# Side-chain swaps in a minibinder against a DUF6916 protein

The target was a DUF6916 domain-containing protein from Rhodospirillales.

Target sequence: MIVHGVDLSKLPLLTVEQFEHAVGRTFLLETVPEPVAVRLDSVRRFPKLSVSLREPFTAFFSSASDVQLLEGLYKATLDGDTTLELYLIPIVAPPGRRCYQAVYN

Starting minibinder: MRRLRRGRYEFEIKRDEDEGVWYATRRDLDDDELEVVAQYAVDEDGPQVMANEHLGSAAAELELDDESDENGAEILEEIIDRRFQ

Backbone model:
């Protein structure tokens, strides 16, 4: 996707539309001792309030159950190429899974 | 509308009737910085809460069993009370 000589496919995931296109994909979080993979399961939009700069949204992620990520800021890579930061908050999950949310206001 | 004072912060909880959403703002009384810190709405999937890093963990601890728009102010106040005194 190219706009005025800029390849939008190389920009960080900043918009809800970009996150929505990534649903089903796996993000690799830079963690110790080894990276952790989380899958982007869904995106939920909230109405834009007059005091907000953009339409808010929440991205929901899941991982395997054998490691629980702590709340915090993680550097993540999508497709080995796109890098972004995710602030993940653990949320309630079904047995056998670990789930998280990232909120963009 | 509810207005809450918690130390150096003032929170307001309001309903945006046009959007059908409850929301909470936090104002830092020391520098007058204002931000939206949480929203509550009921949609086809049931009650939903969105909260930023200031309230996210408190929001995640809350179980939203009942589907009711009328509970929005109480839910947002409970979330605030879990993190700020």
């Amino acid at each position: 996707m190219i706009v005025h000589g800029v390849d939008l496919s190389k920009l960080p995931l900043l918009t809800v539309e970009q996150f929505e296109h990534a649903v089903g994909r796996t993000f690799l979080l830079e963690t110790v001792p080894e990276p952790v993979a989380v899958r982007l399961d869904s995106v939920r939009r909230f109405p834009k309030l007059s005091v907000s700069l953009r339409e808010p949204f929440t991205a929901f992620f899941s991982s395997a159950s054998d490691v629980q990520l702590l709340e915090g800021l993680y550097k993540a890579t999508l497709d080995g190429d796109t890098t972004l930061e995710l602030y993940l908050i653990p949320i309630v999950a079904p047995p056998g899974r670990r789930c998280y949310q990232a909120v963009y206001n | 509308m509810r207005r809450l004072r918690r130390g150096r912060y003032e929170f307001e909880i309001k309903r945006d009737e046009d959007e059908g959403v409850w929301y909470a703002t936090r104002r830092d009384l020391d520098d007058d910085e204002l931000e939206v810190v949480a929203q509550y709405a009921v949609d086809e999937d049931g009650p939903q809460v969105m909260a930023n890093e200031h309230l996210g963990s408190a929001a995640a601890e809350l179980e939203l069993d009942d589907e009711s728009d009328e509970n929005g102010a109480e839910i947002l106040e409970e979330i605030i009370d879990r993190r700020f005194q």

All structures and binding outcomes here were computational predictions, and none was measured.

## Step 1: Leucine in place of Gln39, tyrosine in place of Gln48

The variant with leucine in place of Gln39 and tyrosine in place of Gln48 was dropped: it was predicted to bind worse than the starting design, which served as the reference, the best design so far. Binder Gln39 had rested against target Phe46 and Leu49, and binder Gln48 against target Arg44 and Phe46. The variant could not be placed reliably on the target, so its contacts were unknown, and neither swap could be blamed alone.

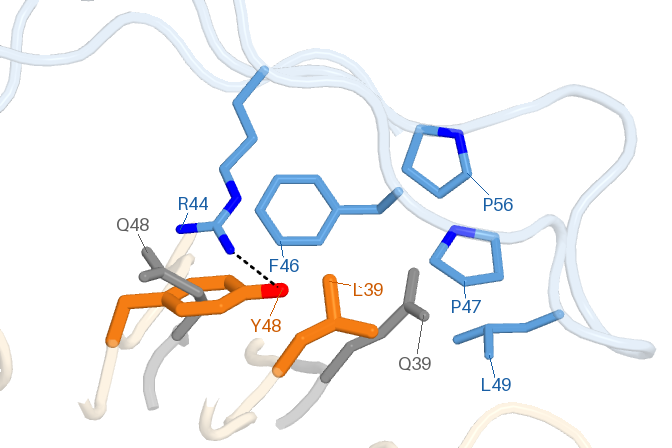
Leucine and tyrosine in place of Gln39 and Gln48, with old side chains gray, new ones orange, and target residues, including Arg44, Phe46 and Leu49, blue. Each close-up shows one of several predicted models, with close polar atoms joined by dashes; the description keeps to bonds found in a majority of the models.

## Step 2: Leucine in place of Ala51

The predicted effect of leucine in place of Ala51 was detrimental. The alanine, on binder strand 5, had only grazed target Ile89 and Val103. Such light contact can suggest room for a larger hydrophobic group, but leucine gave no dependable complex, perhaps because the space was too tight.

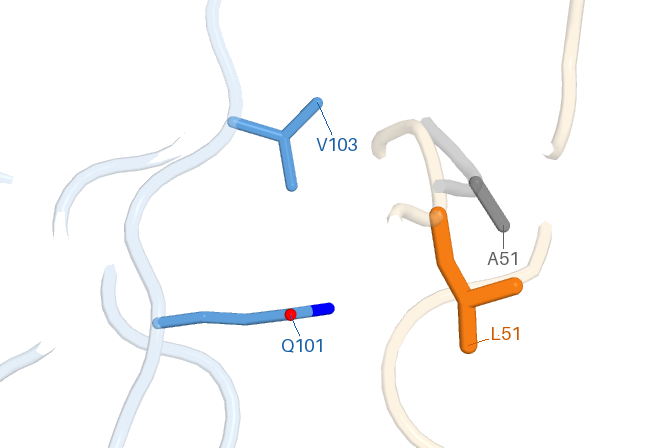
Leucine in place of Ala51, near target Gln101 and Val103.

## Step 3: Methionine in place of both Tyr23 and Ala51

Assessed for binding, the variant with methionine in place of both Tyr23 and Ala51 was predicted to hold the target less strongly than the reference. It gave up an aromatic ring that had lain against target Leu49, and again enlarged the small side chain near target Ile89 and Val103. Its binding arrangement was uncertain, and either swap could have been responsible.

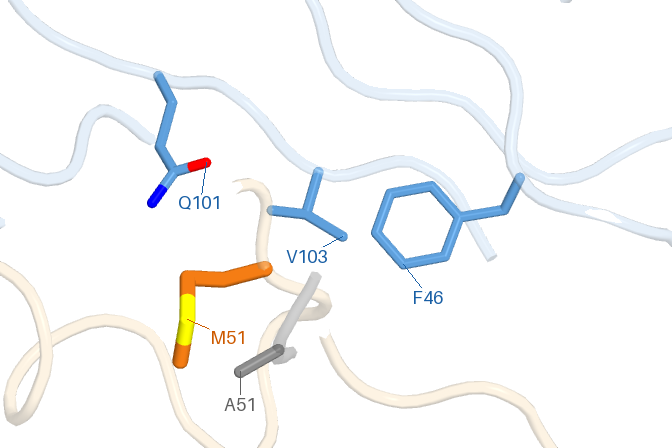
Methionine in place of Ala51, with target Phe46, Gln101 and Val103.

## Step 4: Phenylalanine in place of Met50

With phenylalanine in place of Met50, the design was expected to be an inferior binder. The methionine had nestled among target Phe46, Pro56, Phe57 and Val103. Both side chains are hydrophobic, so shape was the likelier problem: methionine can bend to fit an irregular surface, whereas a ring is rigid. No trustworthy model of the variant's interface emerged to confirm this.

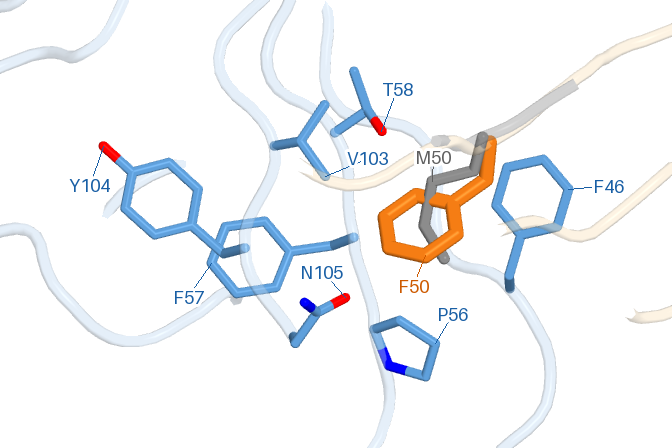
Phenylalanine in place of Met50, with target Phe46, Pro56, Phe57 and Val103.

## Step 5: Arginine in place of Gln39, histidine in place of Ser57

Compared with the reference, the binder carrying arginine in place of Gln39 and histidine in place of Ser57 showed essentially no change in predicted affinity. The arginine kept contact with target Phe46, traded target Leu49 for Pro56, and hydrogen-bonded to target Asn105. The histidine lost serine's hydrogen bond to target Glu71, merely brushing that residue and Ile89. Elsewhere, binder Asp16, Glu19 and Ala41 settled against target Ser50, Leu49 and Phe46, respectively. Gains and losses may have cancelled, and the reference stayed as it was.

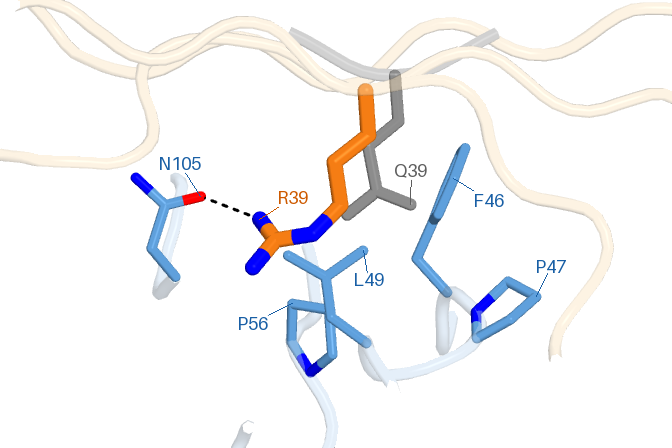
Arginine in place of Gln39, with target Phe46, Leu49, Pro56 and Asn105.

## Step 6: Tryptophan in place of Tyr23, valine in place of Gln39

The variant with tryptophan in place of Tyr23 and valine in place of Gln39 was discarded, with far worse predicted binding. Both original residues had pressed on target Leu49. Enlarging one while shortening the other may have spoiled the fit around that leucine, although the modelled complex was too uncertain to tell.

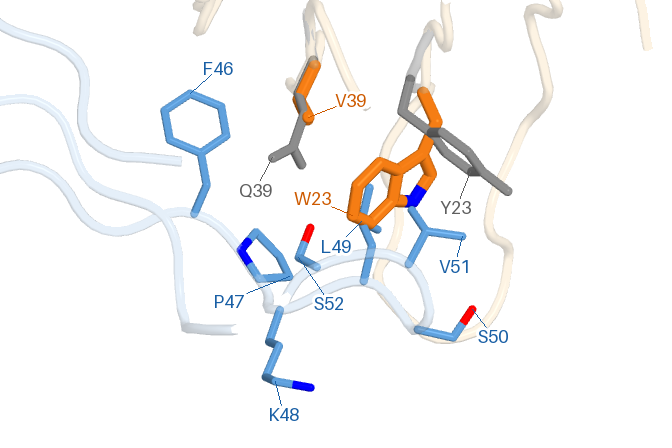
Tryptophan and valine in place of Tyr23 and Gln39, overlaid on the reference pose beside target Phe46 through Ser52.

## Step 7: Methionine in place of Tyr23

The computed effect of methionine in place of Tyr23, now on its own, was unfavorable. This swap from step 3 was therefore enough to leave the binder without a well-defined position. The tyrosine ring may have given target Leu49 a broad, flat surface that a slender chain could not match.

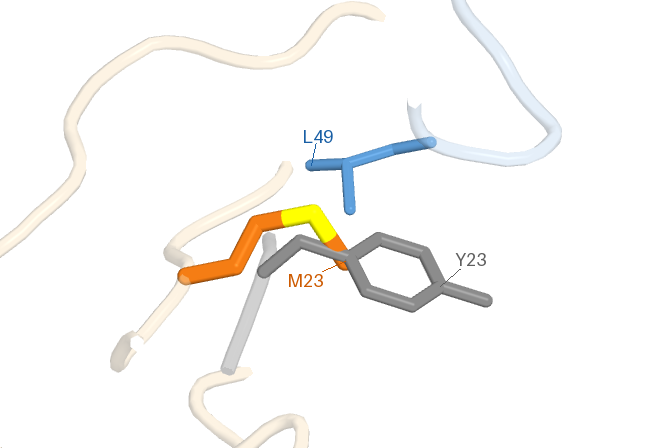
Methionine in place of Tyr23, beside target Leu49.

## Step 8: Tyrosine in place of Gly56

The variant with tyrosine in place of Gly56 was modelled as binding less strongly than the reference. The glycine, in a binder loop, had made only faint contact with target Ile89, and the variant could not be positioned with confidence. Glycine allows backbone angles that other residues resist, so either loop strain or crowding was plausible.

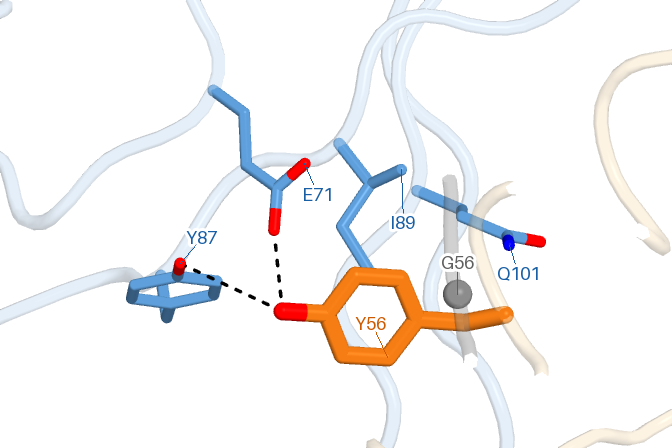
Tyrosine in place of Gly56, with target Glu71, Tyr87, Ile89 and Gln101.

## Step 9: Alanine in place of Asp43

With alanine in place of Asp43, the design was predicted to be a superior binder and became the reference. The aspartate, in a binder loop, had formed a salt bridge with target Arg44, which alanine scarcely reached. However, binder Asp45 still paired with that arginine, binder Gln39 gained a hydrogen bond to the backbone of target Pro47, and binder Ala41 came against target Phe46. Exposed salt bridges often contribute little, and giving up a redundant one may have let strand 4 sit better.

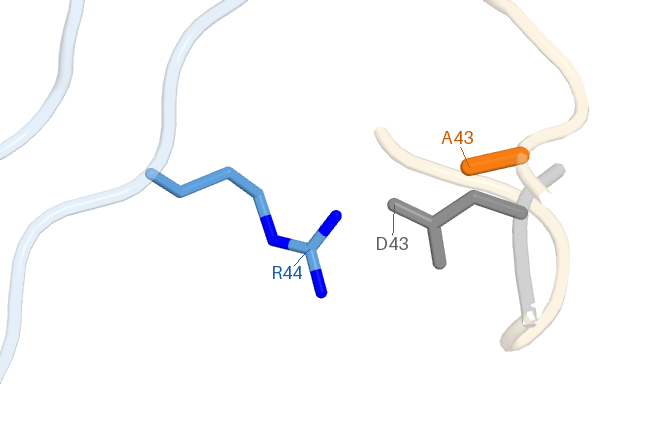
Alanine in place of Asp43, beside target Arg44.

## Step 10: Lysine in place of Glu19

Relative to the new reference, the binder carrying lysine in place of Glu19 showed a loss of predicted affinity. The glutamate, in a binder loop, had leaned on target Lys48, whereas the lysine lay against target Pro47. Binder Asp16 also lost its hydrogen bonds to target Ser50, and binder Tyr23 its contact with target Val51. Repulsion between the lysines could have unsettled the grip on this target loop.

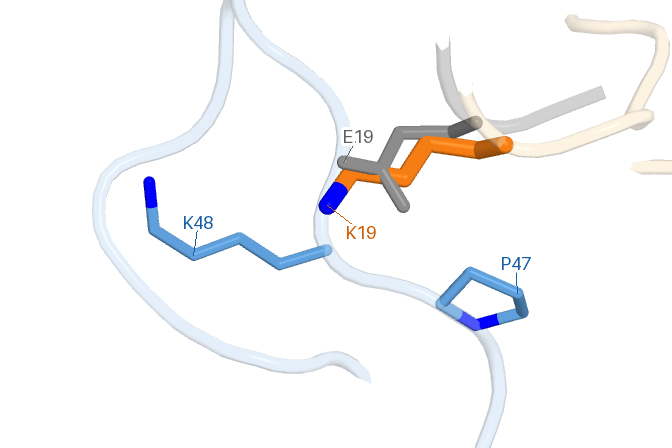
Lysine in place of Glu19, with target Pro47 and Lys48.

## Step 11: Tryptophan in place of Asp45, phenylalanine in place of Ala51

The variant with tryptophan in place of Asp45 and phenylalanine in place of Ala51 was dropped, being predicted to bind far worse. Binder Asp45 had supplied the remaining salt bridge to target Arg44, which tryptophan cannot form. Phenylalanine added bulk near target Val103, where leucine had already fared poorly. Both were plausible causes, and no credible complex emerged.

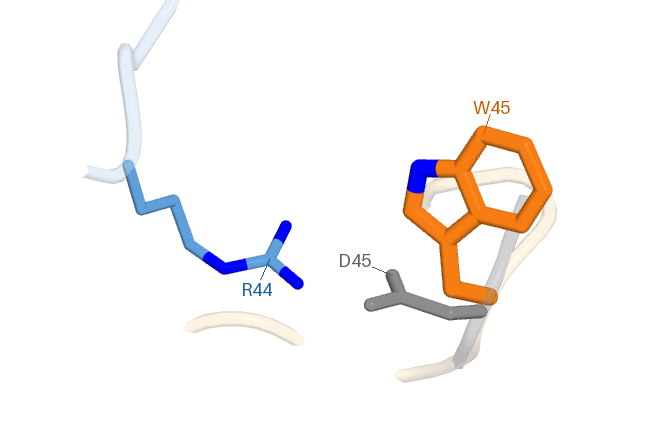
Tryptophan in place of Asp45, overlaid on the reference pose near target Arg44.

## Step 12: Tryptophan in place of both Glu19 and Val36

The predicted effect of tryptophan in place of both Glu19 and Val36 was severely detrimental. The glutamate had touched target Lys48, and the valine target Leu49. Two large rings may have crowded this target loop, but their placement was unresolved and their effects could not be separated.

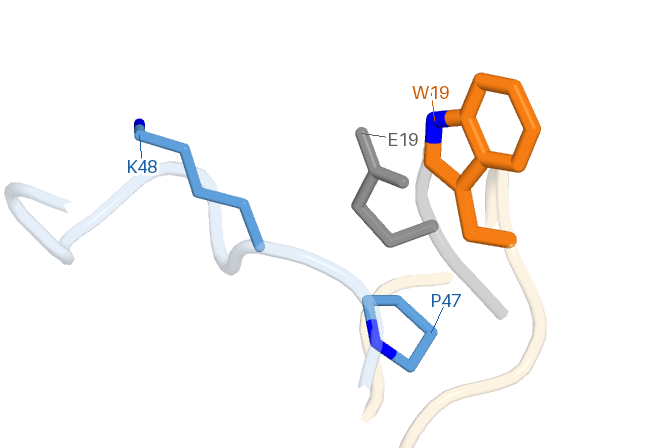
Tryptophan in place of Glu19, laid onto the reference pose by target Pro47 and Lys48.

## Step 13: Alanine in place of Tyr40, tyrosine in place of Glu53

On assessment, the variant with alanine in place of Tyr40 and tyrosine in place of Glu53 was computed to bind far less strongly than the reference. Binder Tyr40 had only skimmed target Phe46, while binder Glu53 had rested on target Tyr87. These contacts did not explain so large a loss, and the variant offered no reliable interface to inspect.

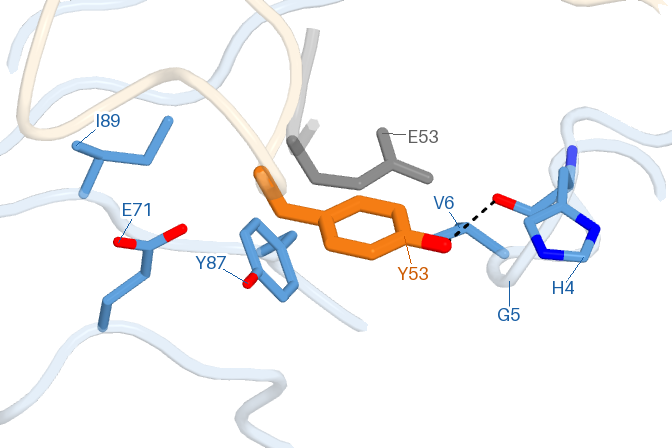
Tyrosine in place of Glu53, with target Glu71, Tyr87 and Ile89.

## Step 14: Tryptophan in place of both Gln39 and Val49

With tryptophan in place of both Gln39 and Val49, the design was expected to be a much poorer binder. Binder Gln39 had fitted against target Phe46 and Leu49 while hydrogen-bonding to the backbone of target Pro47; binder Val49 had hardly reached target Phe46. No convincing bound arrangement was found, possibly because of the added bulk or the lost amide.

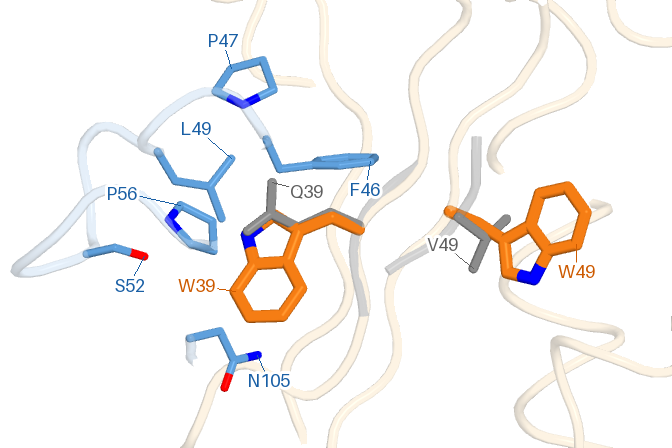
Tryptophans in place of Gln39 and Val49, overlaid on the reference pose with target Phe46, Pro47 and Leu49.

## Step 15: Serine in place of Gln48

Against the reference, the binder carrying serine in place of Gln48 showed a large loss of predicted affinity. The glutamine had hydrogen-bonded to target Arg44 and lain along both it and target Phe46. Serine is also polar but was probably too short to do either job, though the variant's contacts could not be established.

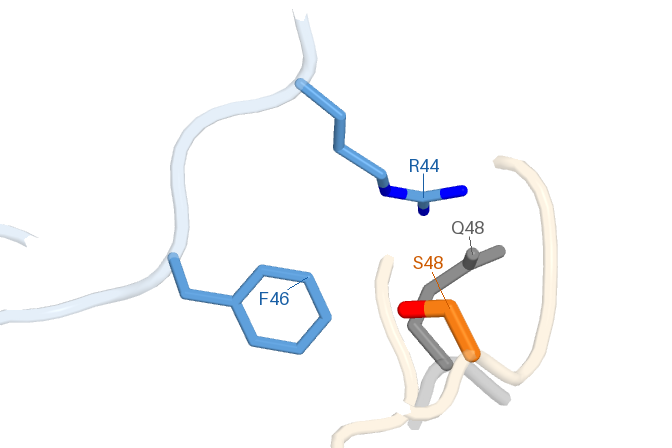
Serine in place of Gln48, with target Arg44 and Phe46.

## Step 16: Glycine in place of Tyr23

The variant with glycine in place of Tyr23 was set aside, with worse predicted binding. The ring had covered target Leu49 and Val51, and glycine kept only a trace of contact with the leucine. Binder Glu19 picked up target Pro47, but binder Asp16 lost its hydrogen bonds to target Ser50, and binder Val21 parted from target Leu49. The tyrosine thus seemed to support its neighbors' contacts too.

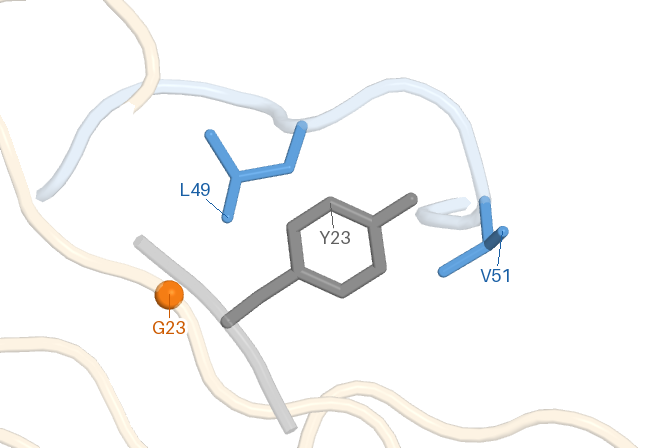
Glycine in place of Tyr23, with target Leu49 and Val51.

## Step 17: Tryptophan in place of Ala41

The predicted effect of tryptophan in place of Ala41 was favorable, and the swap joined Ala43 in the reference. The alanine, on binder strand 4, had touched target Phe46; tryptophan reached both Phe46 and Pro47. Binder Met50 gained contact with target Asn105, while binder Gln39 lost its contact with target Phe46. Aromatic rings pack well against phenylalanine and proline, and the wider coverage probably outweighed that loss.

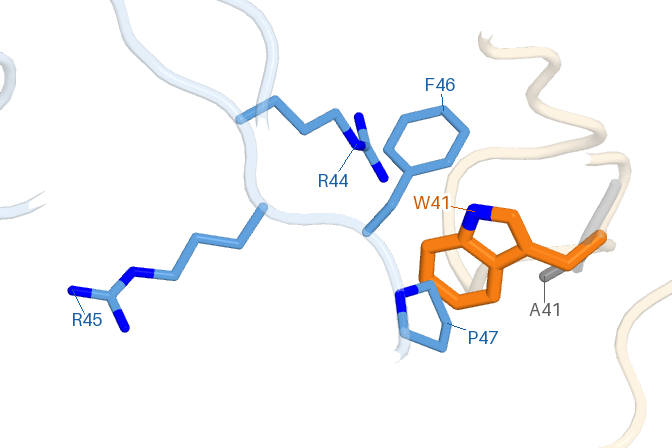
Tryptophan in place of Ala41, beside target Arg44 through Pro47.

## Step 18: Glutamate in place of Asp45, lysine in place of Glu53

The variant with glutamate in place of Asp45 and lysine in place of Glu53 was predicted to bind more strongly than the reference, and both swaps were kept. The longer acid preserved the salt bridge to target Arg44, and the lysine still lay on target Tyr87.

Binder Glu19 gained contact with target Leu49, binder Gln39 returned to target Phe46, and binder Ser57 added a backbone hydrogen bond to target Glu71. In exchange, binder Tyr23, Gln48 and Met50 lost their packing against target Val51, Arg44 and Pro56, respectively. A positive charge may have suited the area near target Glu71, but neither swap was tested alone.

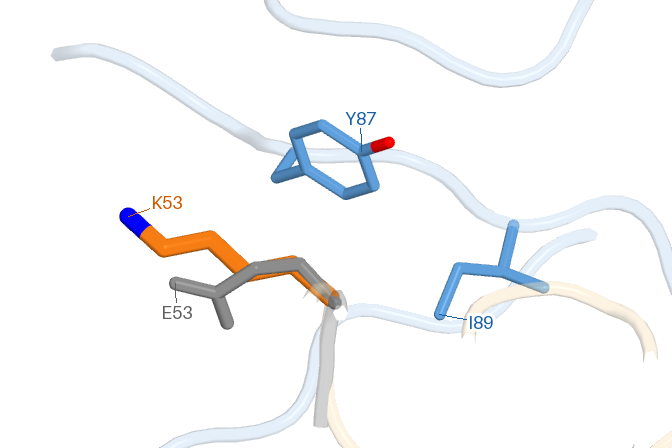
Lysine in place of Glu53, with target Tyr87 and Ile89.

## The final design

The best design overall came from step 18 and carried Trp41, Ala43, Glu45 and Lys53. It was predicted to bind far better than the start, with a confidently modelled interface.

Final sequence: MRRLRRGRYEFEIKRDEDEGVWYATRRDLDDDELEVVAQYWVAEEGPQVMANKHLGSAAAELELDDESDENGAEILEEIIDRRFQ

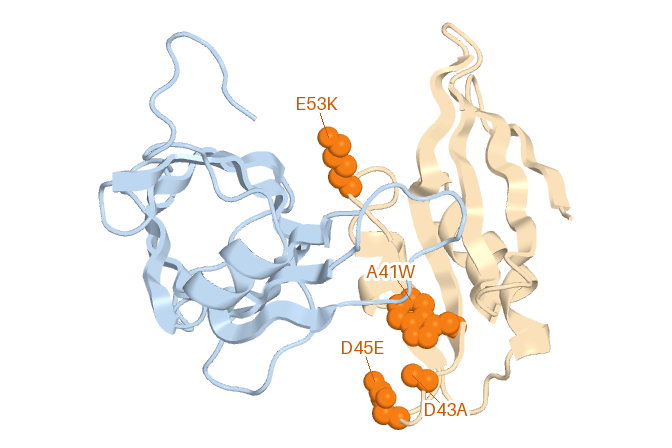
The whole final complex, with the target pale blue, the binder pale orange, and side chains that differ from the start as orange spheres.

## What this target wants from a binder

The predictions favored close packing around the target loop bearing Phe46, Pro47 and Leu49. The binder supplied it with tryptophan at 41, tyrosine at 23, compact valines at 21 and 36, and a glutamine at 39 that also hydrogen-bonded to the target's backbone. At binder position 50, flexible methionine was preferred to phenylalanine against target Phe46 and Val103.

Around that patch, the predictions favored an acid at binder position 45 and a long amide at 48 for target Arg44, with alanine preferred to a second acid at 43. Binder Asp16, Asn52 and Ser57 hydrogen-bonded to target Ser50, Asn105 and Glu71, respectively, and binder Lys53 lay against target Tyr87, though none of these was varied alone.

Single swaps in the binder argued against removing the ring at 23, shortening 48, placing lysine at 19, or enlarging 51 or 56. Every paired swap that included tryptophan also fared far worse. The predictions rewarded that bulk only at binder position 41, where it extended an existing contact with target Phe46 onto Pro47.